Scientist: The target is an excisionase family DNA binding protein from Actinomycetes, possibly a single domain of it.
Target sequence, numbered from its first residue: MTESEKRNTISVTRNTTLPPWLSPRELADHLGLPIQTVYRWNTTGDGPAMAKIGRHVRYRREDVDAWLTARVRSAAA
Starting nanobody, also numbered straight along the chain: QVQLQESGGGLVQAGGSLRLSCAVSGSISSNTIMGWYRQAPGKQREFVASIESDGSTYYRDSVKGRFTISRDNAKNTVYLQMNSLKPEDTAVYYCNALVPYDDDDDSVSFYWGQGTQVTVSS

The predicted pose of the binder on its target:
Amino acid sequence: MTESEKRNTISVTRNTTLPPWLSPRELADHLGLPIQTVYRWNTTGDGPAMAKIGRHVRYRREDVDAWLTARVRSAAA
Amino acid sequence: QVQLQESGGGLVQAGGSLRLSCAVSGSISSNTIMGWYRQAPGKQREFVASIESDGSTYYRDSVKGRFTISRDNAKNTVYLQMNSLKPEDTAVYYCNALVPYDDDDDSVSFYWGQGTQVTVSS
Repeated sequence: MTESEKRNTISVTRNTTLPPWLSPRELADHLGLPIQTVYRWNTTGDGPAMAKIGRHVRYRREDVDAWLTARVRSAAA
Repeated sequence: QVQLQESGGGLVQAGGSLRLSCAVSGSISSNTIMGWYRQAPGKQREFVASIESDGSTYYRDSVKGRFTISRDNAKNTVYLQMNSLKPEDTAVYYCNALVPYDDDDDSVSFYWGQGTQVTVSS
């Protein structure tokens, strides 16, 4: 457990291992947001990078983590 | 299956206005997001505006205040009113529907129209 995880692990994310690829539902649940917000990001382009595999939308864990990290730094600026 | 047909494109002088229409046929859900995208030659397709079933609207920053997306549910038609047009708005405009599946909210279909050309001359 890193120092950042000890300090603030329960606000938005839980100390759980994300799968290598997240579904829209898994992403919404991870962030504590309605799934409609994730659908909106698919349209507006505001969310993490997505892959469309047939009709399924998936998010690579690394892309979600990078996107979250950028938002933390953006809010501090 | 959803089909989208755009109309209303054309040539207009800078500062002018156009209204694009997107006729929607087929079954859509209450979670469907209707939208407009555009693509200029040699550029990536980019988001312009979207409207959700509850009436909420979202805009690309560069068109906010100039463009208005709206819907007429009786006619099953989505509109993009474009005012104060600039040469930078020149593109093929595409109607889009993001339709979540009823039985699998992890799945969506993206439907695209064939596009309508908008040309803004200086």
Every structure and every outcome we discuss is a model's prediction, not a laboratory measurement. If D105G in CDR3 were adopted, would it be worth keeping for binding?

Colleague: Not especially; predicted binding barely changes, so the starting design stays the incumbent. D105 forms a salt bridge with target R25, packs on I35 and uses its backbone to hydrogen-bond Y39. G105 has no side chain and keeps only faint contact there. Nearby binder residues shift: D106 loses its contacts with S23 and P24 but gains a salt bridge with R58, and the backbone of D104 bonds to R25. Those gains may offset the loss.

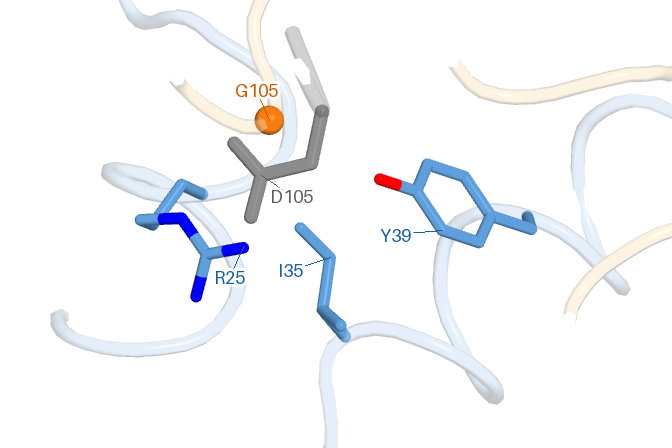
Close-up of D105G, with the binder's old side chain in gray, the new one in orange and target residues R25, I35 and Y39 in blue. Here and below, any dashes link polar atoms that lie close in one sampled model; the text follows the consensus of the predictions, so the two can differ.

Scientist: How does a mutant with Y58D in CDR2 plus D105R and F110Q in CDR3 compare with the incumbent?

Colleague: It probably underperforms, and by a wide margin in the predictions, so nothing is carried forward. In the incumbent, Y58 packs on and hydrogen-bonds target R40, D105 pairs with R25, and F110 packs on M50 and K52. The model finds no dependable docking for the mutant. One likely contributor is D105R, which swaps a negative charge for a positive one beside R25, but the three replacements can't be separated.

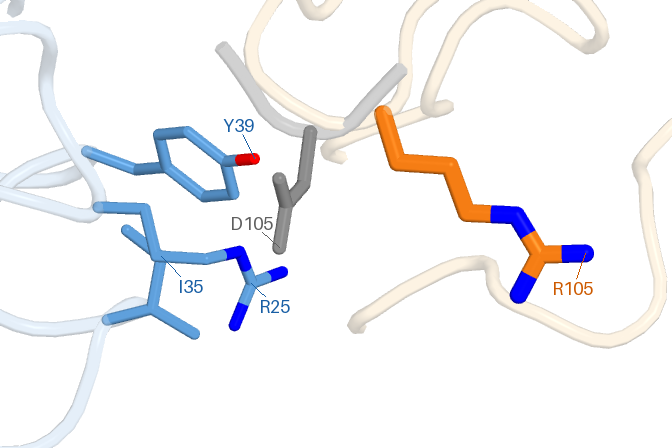
Close-up of D105R, with target residues R25, I35 and Y39.

Scientist: Does the mutant carrying N31Q and I33Y in CDR1, with D106E and V108Y in CDR3, hold on to the target more tightly?

Colleague: Seemingly not; its predicted grip loosens greatly, and the incumbent stands. I33 normally packs on target Y39, R40 and T43, while the backbone of N31 bonds to Q36. D106 contacts S23, P24 and R25, and V108 packs on Y39 and makes backbone hydrogen bonds to K52 and R55. None of this can be relied on in the mutant's model. Added bulk at several contact positions may be the trouble, though no single replacement can be blamed.

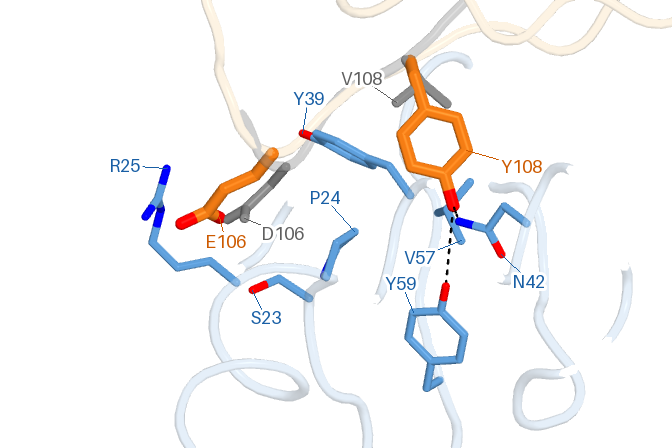
Close-up of D106E and V108Y, with target residues S23, P24, R25, Y39, N42, V57 and Y59.

Scientist: Could L98D, D106S, S107P and F110H, all in CDR3, cost the binder some of its grip on the target?

Colleague: Yes, the predicted grip loosens severely, and the incumbent is unchanged. L98 packs on target Y39 and N42, F110 on M50 and K52, and S107 on R55, with hydrogen bonds to R55 and H56. D106 bonds to S23 and to the backbone of R25. The mutant has no trustworthy placement on the target. D106S removes a negative charge from a surface rich in arginine, which may hurt, but four replacements came together.

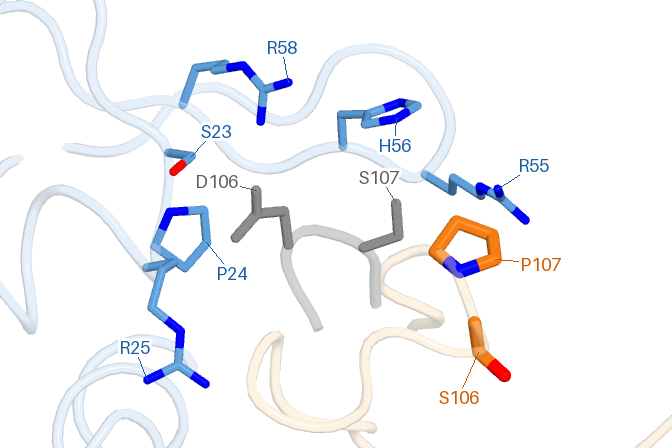
Close-up of D106S and S107P, the mutant laid onto the earlier design's pose, with target residues S23, P24, R25, R55, H56 and R58.

Scientist: If L98Q in CDR3 were adopted alone, would it be worth keeping?

Colleague: Yes, predicted binding improves greatly with it, and this mutant becomes the incumbent. L98 only packs on target Y39 and N42. Q98 keeps that packing, and its side chain also hydrogen-bonds the backbone of Y39 and the residues N42 and T43. The likely reason is polarity: glutamine can satisfy polar groups that leucine leaves unpaired. N31 also comes to pack on Q36, and V108 on V57.

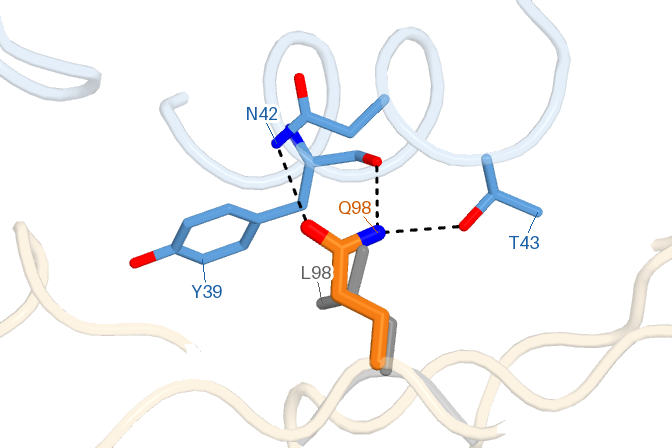
Close-up of L98Q, with target residues Y39, N42 and T43.

Scientist: Starting from that Q98 design, how does a mutant with I33A in CDR1 and E52D and Y58E in CDR2 compare?

Colleague: It probably falls far short of the incumbent, so Q98 goes forward without these three. I33 fills a spot against target Y39, R40 and T43; E52 pairs with R40 and hydrogen-bonds Q36; Y58 packs on and bonds R40. The model can't place the mutant convincingly. I33A and E52D both shorten side chains that touch the target, and Y58E removes an aromatic ring, so lost contact is a plausible cause, shared in unknown proportions.

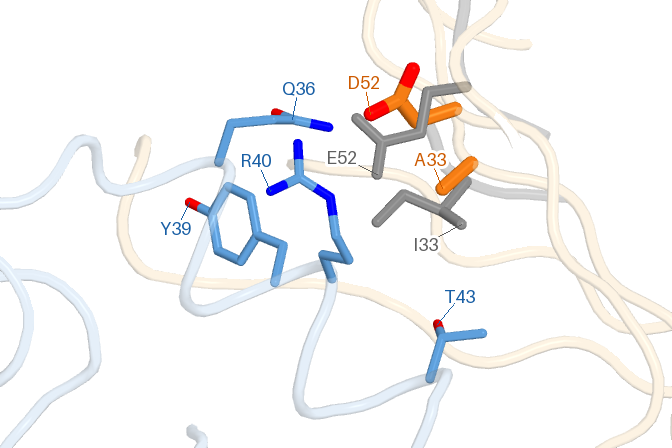
Close-up of I33A and E52D, the mutant laid onto the earlier design's pose, with target residues Q36, Y39, R40 and T43.

Scientist: Does the S107A mutant, changed only at that CDR3 position, hold on more tightly?

Colleague: Seemingly not; its predicted grip stays similar, and the incumbent keeps S107. In the current model, S107 does no more than pack on target R55, and A107 does the same. The hydroxyl group has no modelled partner here, so losing it probably costs little.

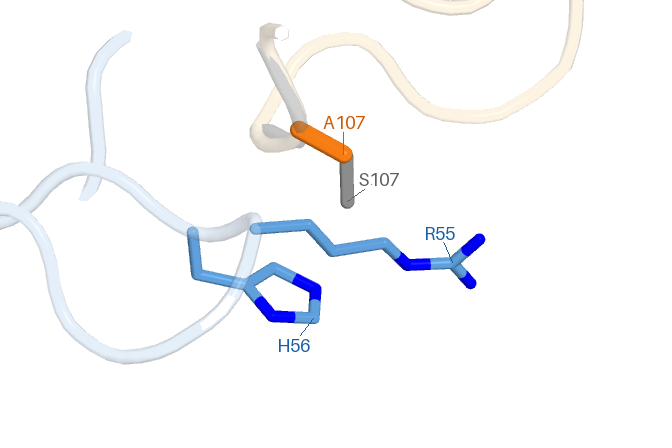
Close-up of S107A, with target residues R55 and H56.

Scientist: Could D105P, S107A and S109D, together in CDR3, cost the binder some grip?

Colleague: No, the predicted grip tightens, and all three replacements are carried into a new incumbent. P105 gives up the salt bridge with target R25 and the packing on I35, but still packs on R25 and keeps its backbone hydrogen bond to Y39. A107 stays against R55, and D109 comes just within reach of R55. Elsewhere, D104 gains a hydrogen bond to H56 and N31 one to Q36. S107A alone made little difference, so the gain probably depends on D105P, S109D or the combination; the contacts don't say which.

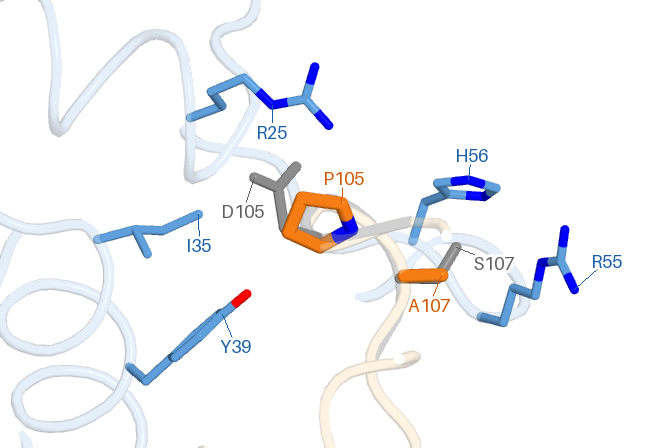
Close-up of D105P and S107A, with target residues R25, I35, Y39, R55 and H56.

Scientist: If Q98L were adopted, putting leucine back in CDR3, would it be worth keeping?

Colleague: No, predicted binding declines with it, so Q98 stays. L98 packs on target Y39 and N42 but loses the side-chain hydrogen bonds to the Y39 backbone, N42 and T43. N31 also drops its hydrogen bond to Q36, and V108 leaves V57. D106 gains a salt bridge with R25, which evidently doesn't make up the difference. This single replacement supports the earlier inference that a polar side chain suits this spot.

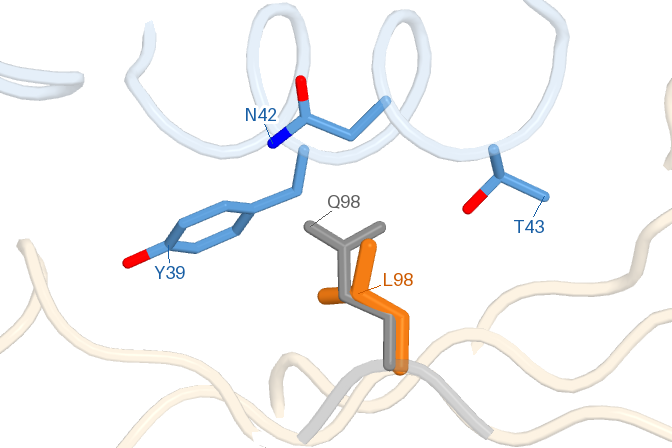
Close-up of Q98L, with target residues Y39, N42 and T43.

Scientist: How does a mutant with I33V in CDR1 and Q98L, Y101K and D106L in CDR3 compare with the incumbent?

Colleague: It probably underperforms badly, and none of the four is kept. Q98L alone was predicted to be worse, but not by this much, so the other changes likely add to the damage. Y101 packs on target R55, and Y101K sets a positive charge near that arginine. D106L removes an acid that bonds to S23 and the backbone of R25. The mutant's docking is too uncertain to apportion blame.

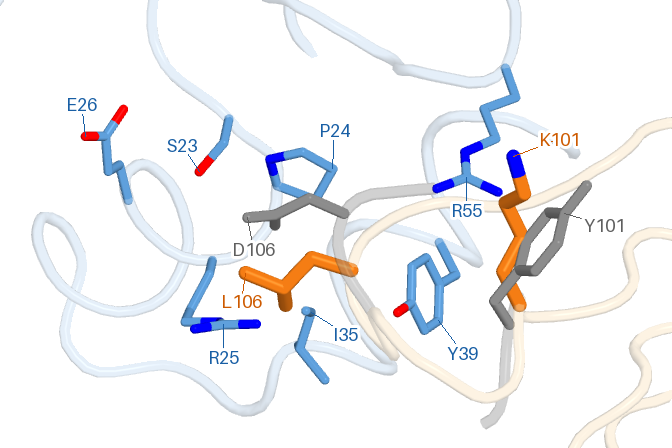
Close-up of D106L and Y101K, the mutant laid onto the earlier design's pose, with target residues S23, P24, R25, E26, I35, Y39 and R55.

Scientist: Does V108Y, alone in CDR3, give a tighter hold?

Colleague: Seemingly not; the predicted grip loosens greatly, and V108 remains. Oddly, Y108 makes more contacts of its own: it still packs on target Y39 and V57, adds P24, hydrogen-bonds N42 and keeps the backbone pairing with R55. But N31 and E52 both lose their hydrogen bonds to Q36, and D106 loses its backbone bond to V57. The bulkier ring may disturb its neighbors, though the contacts only partly explain so large a drop.

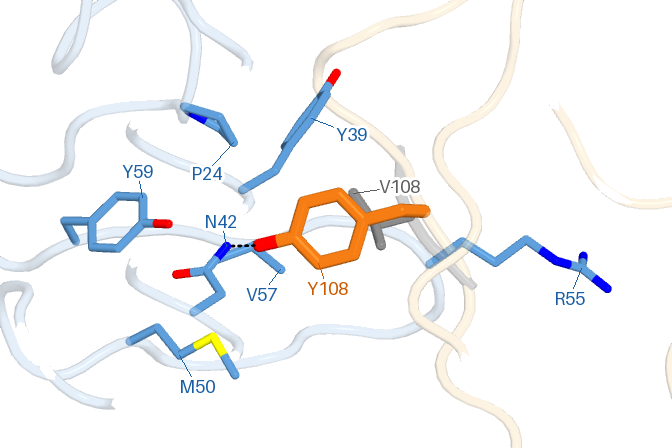
Close-up of V108Y, with target residues P24, Y39, N42, M50, R55, V57 and Y59.

Scientist: Could M34I in CDR1, S53N in CDR2, and D102E and V108A in CDR3 cost the binder grip?

Colleague: No, the predicted grip tightens, and this mutant becomes the incumbent with all four replacements. Positions 34, 53 and 102 have no steady target contact before or after. A108 loses the packing on target Y39 and V57, keeps its backbone bond to R55 and adds one to K52, while F110 now packs on V57. The smaller side chain may let the loop settle closer, but the gain belongs to the group, not to any one member.

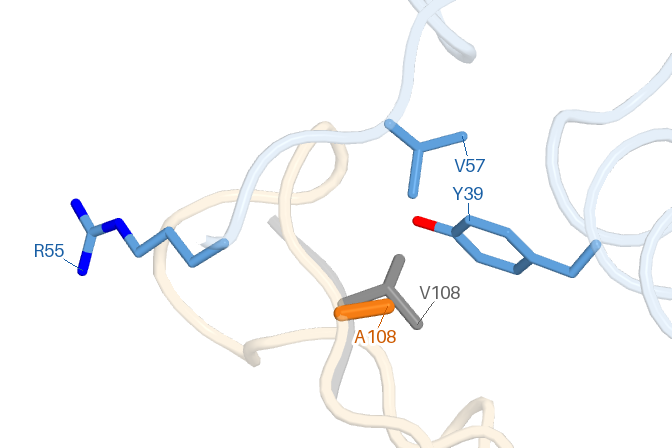
Close-up of V108A, with target residues Y39, R55 and V57.

Scientist: If Y58I in CDR2 and Y101I and D106L in CDR3 were adopted, would they be worth keeping?

Colleague: No, predicted binding declines sharply, and the incumbent stands. Y58 packs on and bonds target R40, Y101 packs on R55, and D106 now forms a salt bridge with R25 besides its bonds to S23 and the R25 backbone. The mutant yields no reliable pose. All three replacements put a greasy side chain where a polar or charged one faces arginine, a plausible shared weakness.

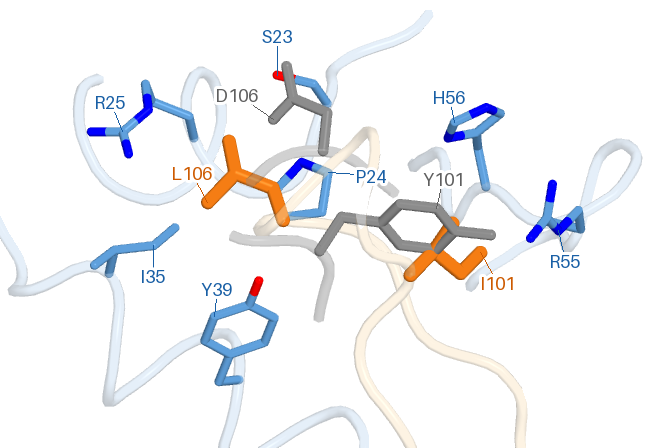
Close-up of D106L and Y101I, with target residues S23, P24, R25, I35, Y39, R55 and H56.

Scientist: How does the mutant with I33M in CDR1, Y58R in CDR2, and P100R and A108D in CDR3 compare?

Colleague: It probably does far worse than the incumbent, so nothing changes. I33 and P100 both pack on target Y39, Y58 engages R40, and A108 pairs through its backbone with K52 and R55. The model loses confidence in the whole arrangement. Y58R would bring like charges together at R40, a likely contributor, but the effects can't be untangled.

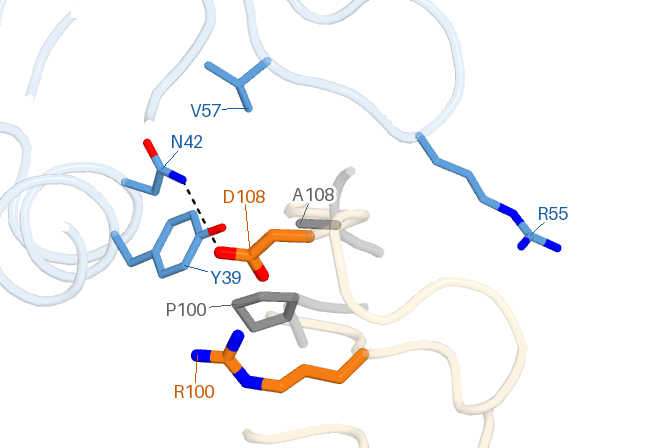
Close-up of A108D and P100R, with target residues Y39, N42, R55 and V57.

Scientist: Does Y58W in CDR2, by itself, hold on more tightly?

Colleague: Seemingly not; the predicted grip stays similar, and Y58 is retained. W58 still packs on target R40 but loses the hydrogen bond to it. Meanwhile D109 gains a salt bridge with K52, which may compensate. Keeping a large aromatic ring against R40 seems to be enough here.

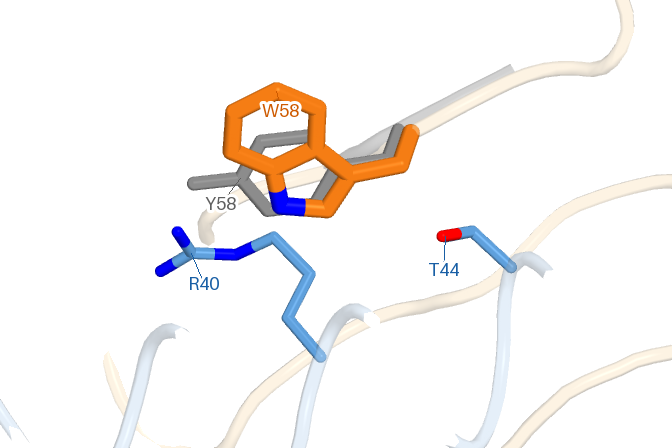
Close-up of Y58W, with target residues R40 and T44.

Scientist: Could Q98N in CDR3 cost the binder some grip?

Colleague: No, the predicted grip stays about as before, and the incumbent keeps Q98. N98 still hydrogen-bonds the backbone of target Y39 and T43, though it loses the bond to N42 and the packing on Y39. Its shorter side chain has the same amide group, which probably preserves what matters most.

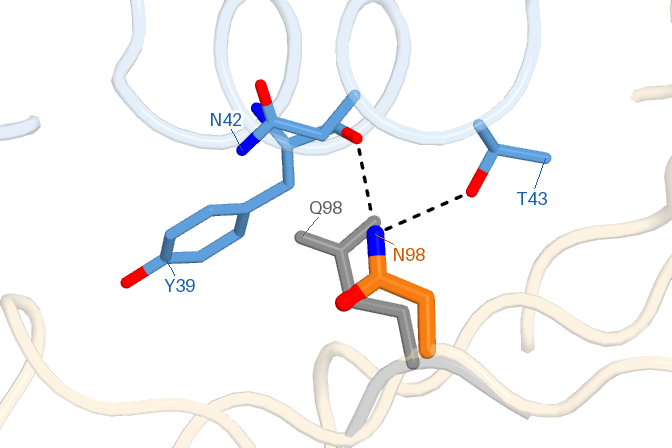
Close-up of Q98N, with target residues Y39, N42 and T43.

Scientist: If P105I in CDR3 were adopted, would it be worth keeping?

Colleague: Not especially; predicted binding barely moves, and P105 stays. I105 packs on target R25, adds I35 and keeps the backbone hydrogen bond to Y39. The extra greasy contact brings no visible benefit, perhaps because it is minor beside the contacts already in place.

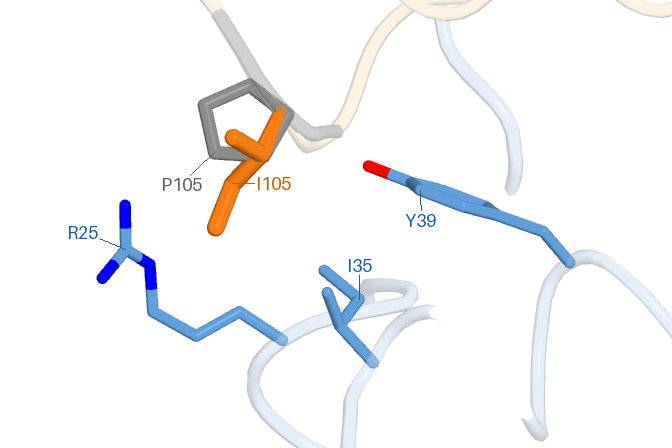
Close-up of P105I, with target residues R25, I35 and Y39.

Scientist: How does a mutant with Y58H in CDR2 and P105T and D106E in CDR3 compare with the incumbent?

Colleague: It probably underperforms by a wide margin, and the incumbent holds. H58 keeps both contacts with target R40, and T105 trades R25 for I35 while keeping its backbone bond to Y39. The bigger shift is at 106: E106 loses the hydrogen bond to S23 and all contact with R25, and pairs with R58 instead. D104 also loses H56, and A108 loses K52. The longer acid may fit poorly, though the three replacements came together.

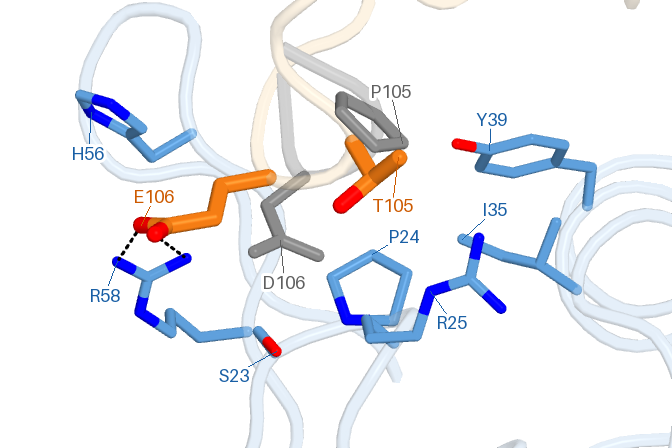
Close-up of D106E and P105T, with target residues S23, P24, R25, I35, Y39, H56 and R58.

Scientist: Which design finishes on top, and what does this target want from a binder?

Colleague: The best is the mutant that brought in M34I, S53N, D102E and V108A, on top of L98Q, D105P, S107A and S109D. It is predicted to bind far better than the start.
Final nanobody: QVQLQESGGGLVQAGGSLRLSCAVSGSISSNTIIGWYRQAPGKQREFVASIENDGSTYYRDSVKGRFTISRDNAKNTVYLQMNSLKPEDTAVYYCNAQVPYEDDPDAADFYWGQGTQVTVSS

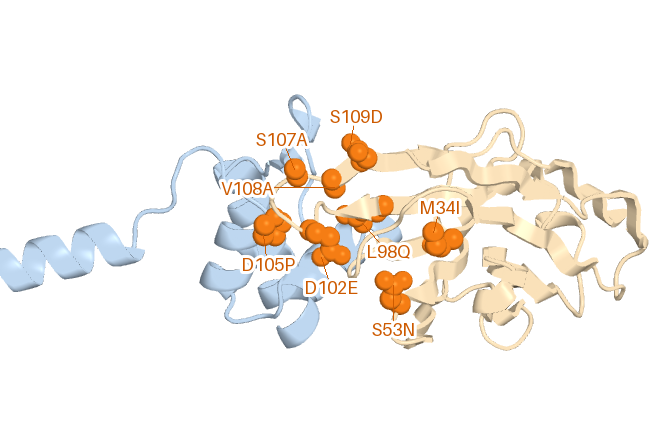
The whole final complex, with the target in pale blue, the binder in pale orange and the side chains that differ from the start as orange spheres.

Scientist: And the lessons by position?

Colleague: The target's surface is rich in positive charge, with R25, R40, K52, R55 and R58 around Y39. The predictions favor meeting it with acids, aromatic rings and a few well-placed polar groups.

The clearest lesson is at 98: a neutral amide, Q or N, is favored over leucine, because its side chain can bond to the Y39 backbone and T43. At 108, small is favored: tyrosine alone is predicted to be very damaging, while alanine arrived in a group that improved. At 58, tyrosine and tryptophan look interchangeable against R40; every other choice sat in a failing group.

Position 105 is forgiving, since glycine matched aspartate and isoleucine matched proline, but avoid arginine there, facing R25. Position 107 accepts serine or alanine.

Other advice is more tentative, because the evidence comes only from groups. Keep D106 by S23 and R25: serine, leucine and glutamate all appeared in mutants that fared far worse. Keep I33 against Y39, R40 and T43, E52 facing R40, Y101 on R55, and F110 by M50 and K52. Above all, be wary of changing several contact residues at once, and of adding positive charge to a surface that already has plenty.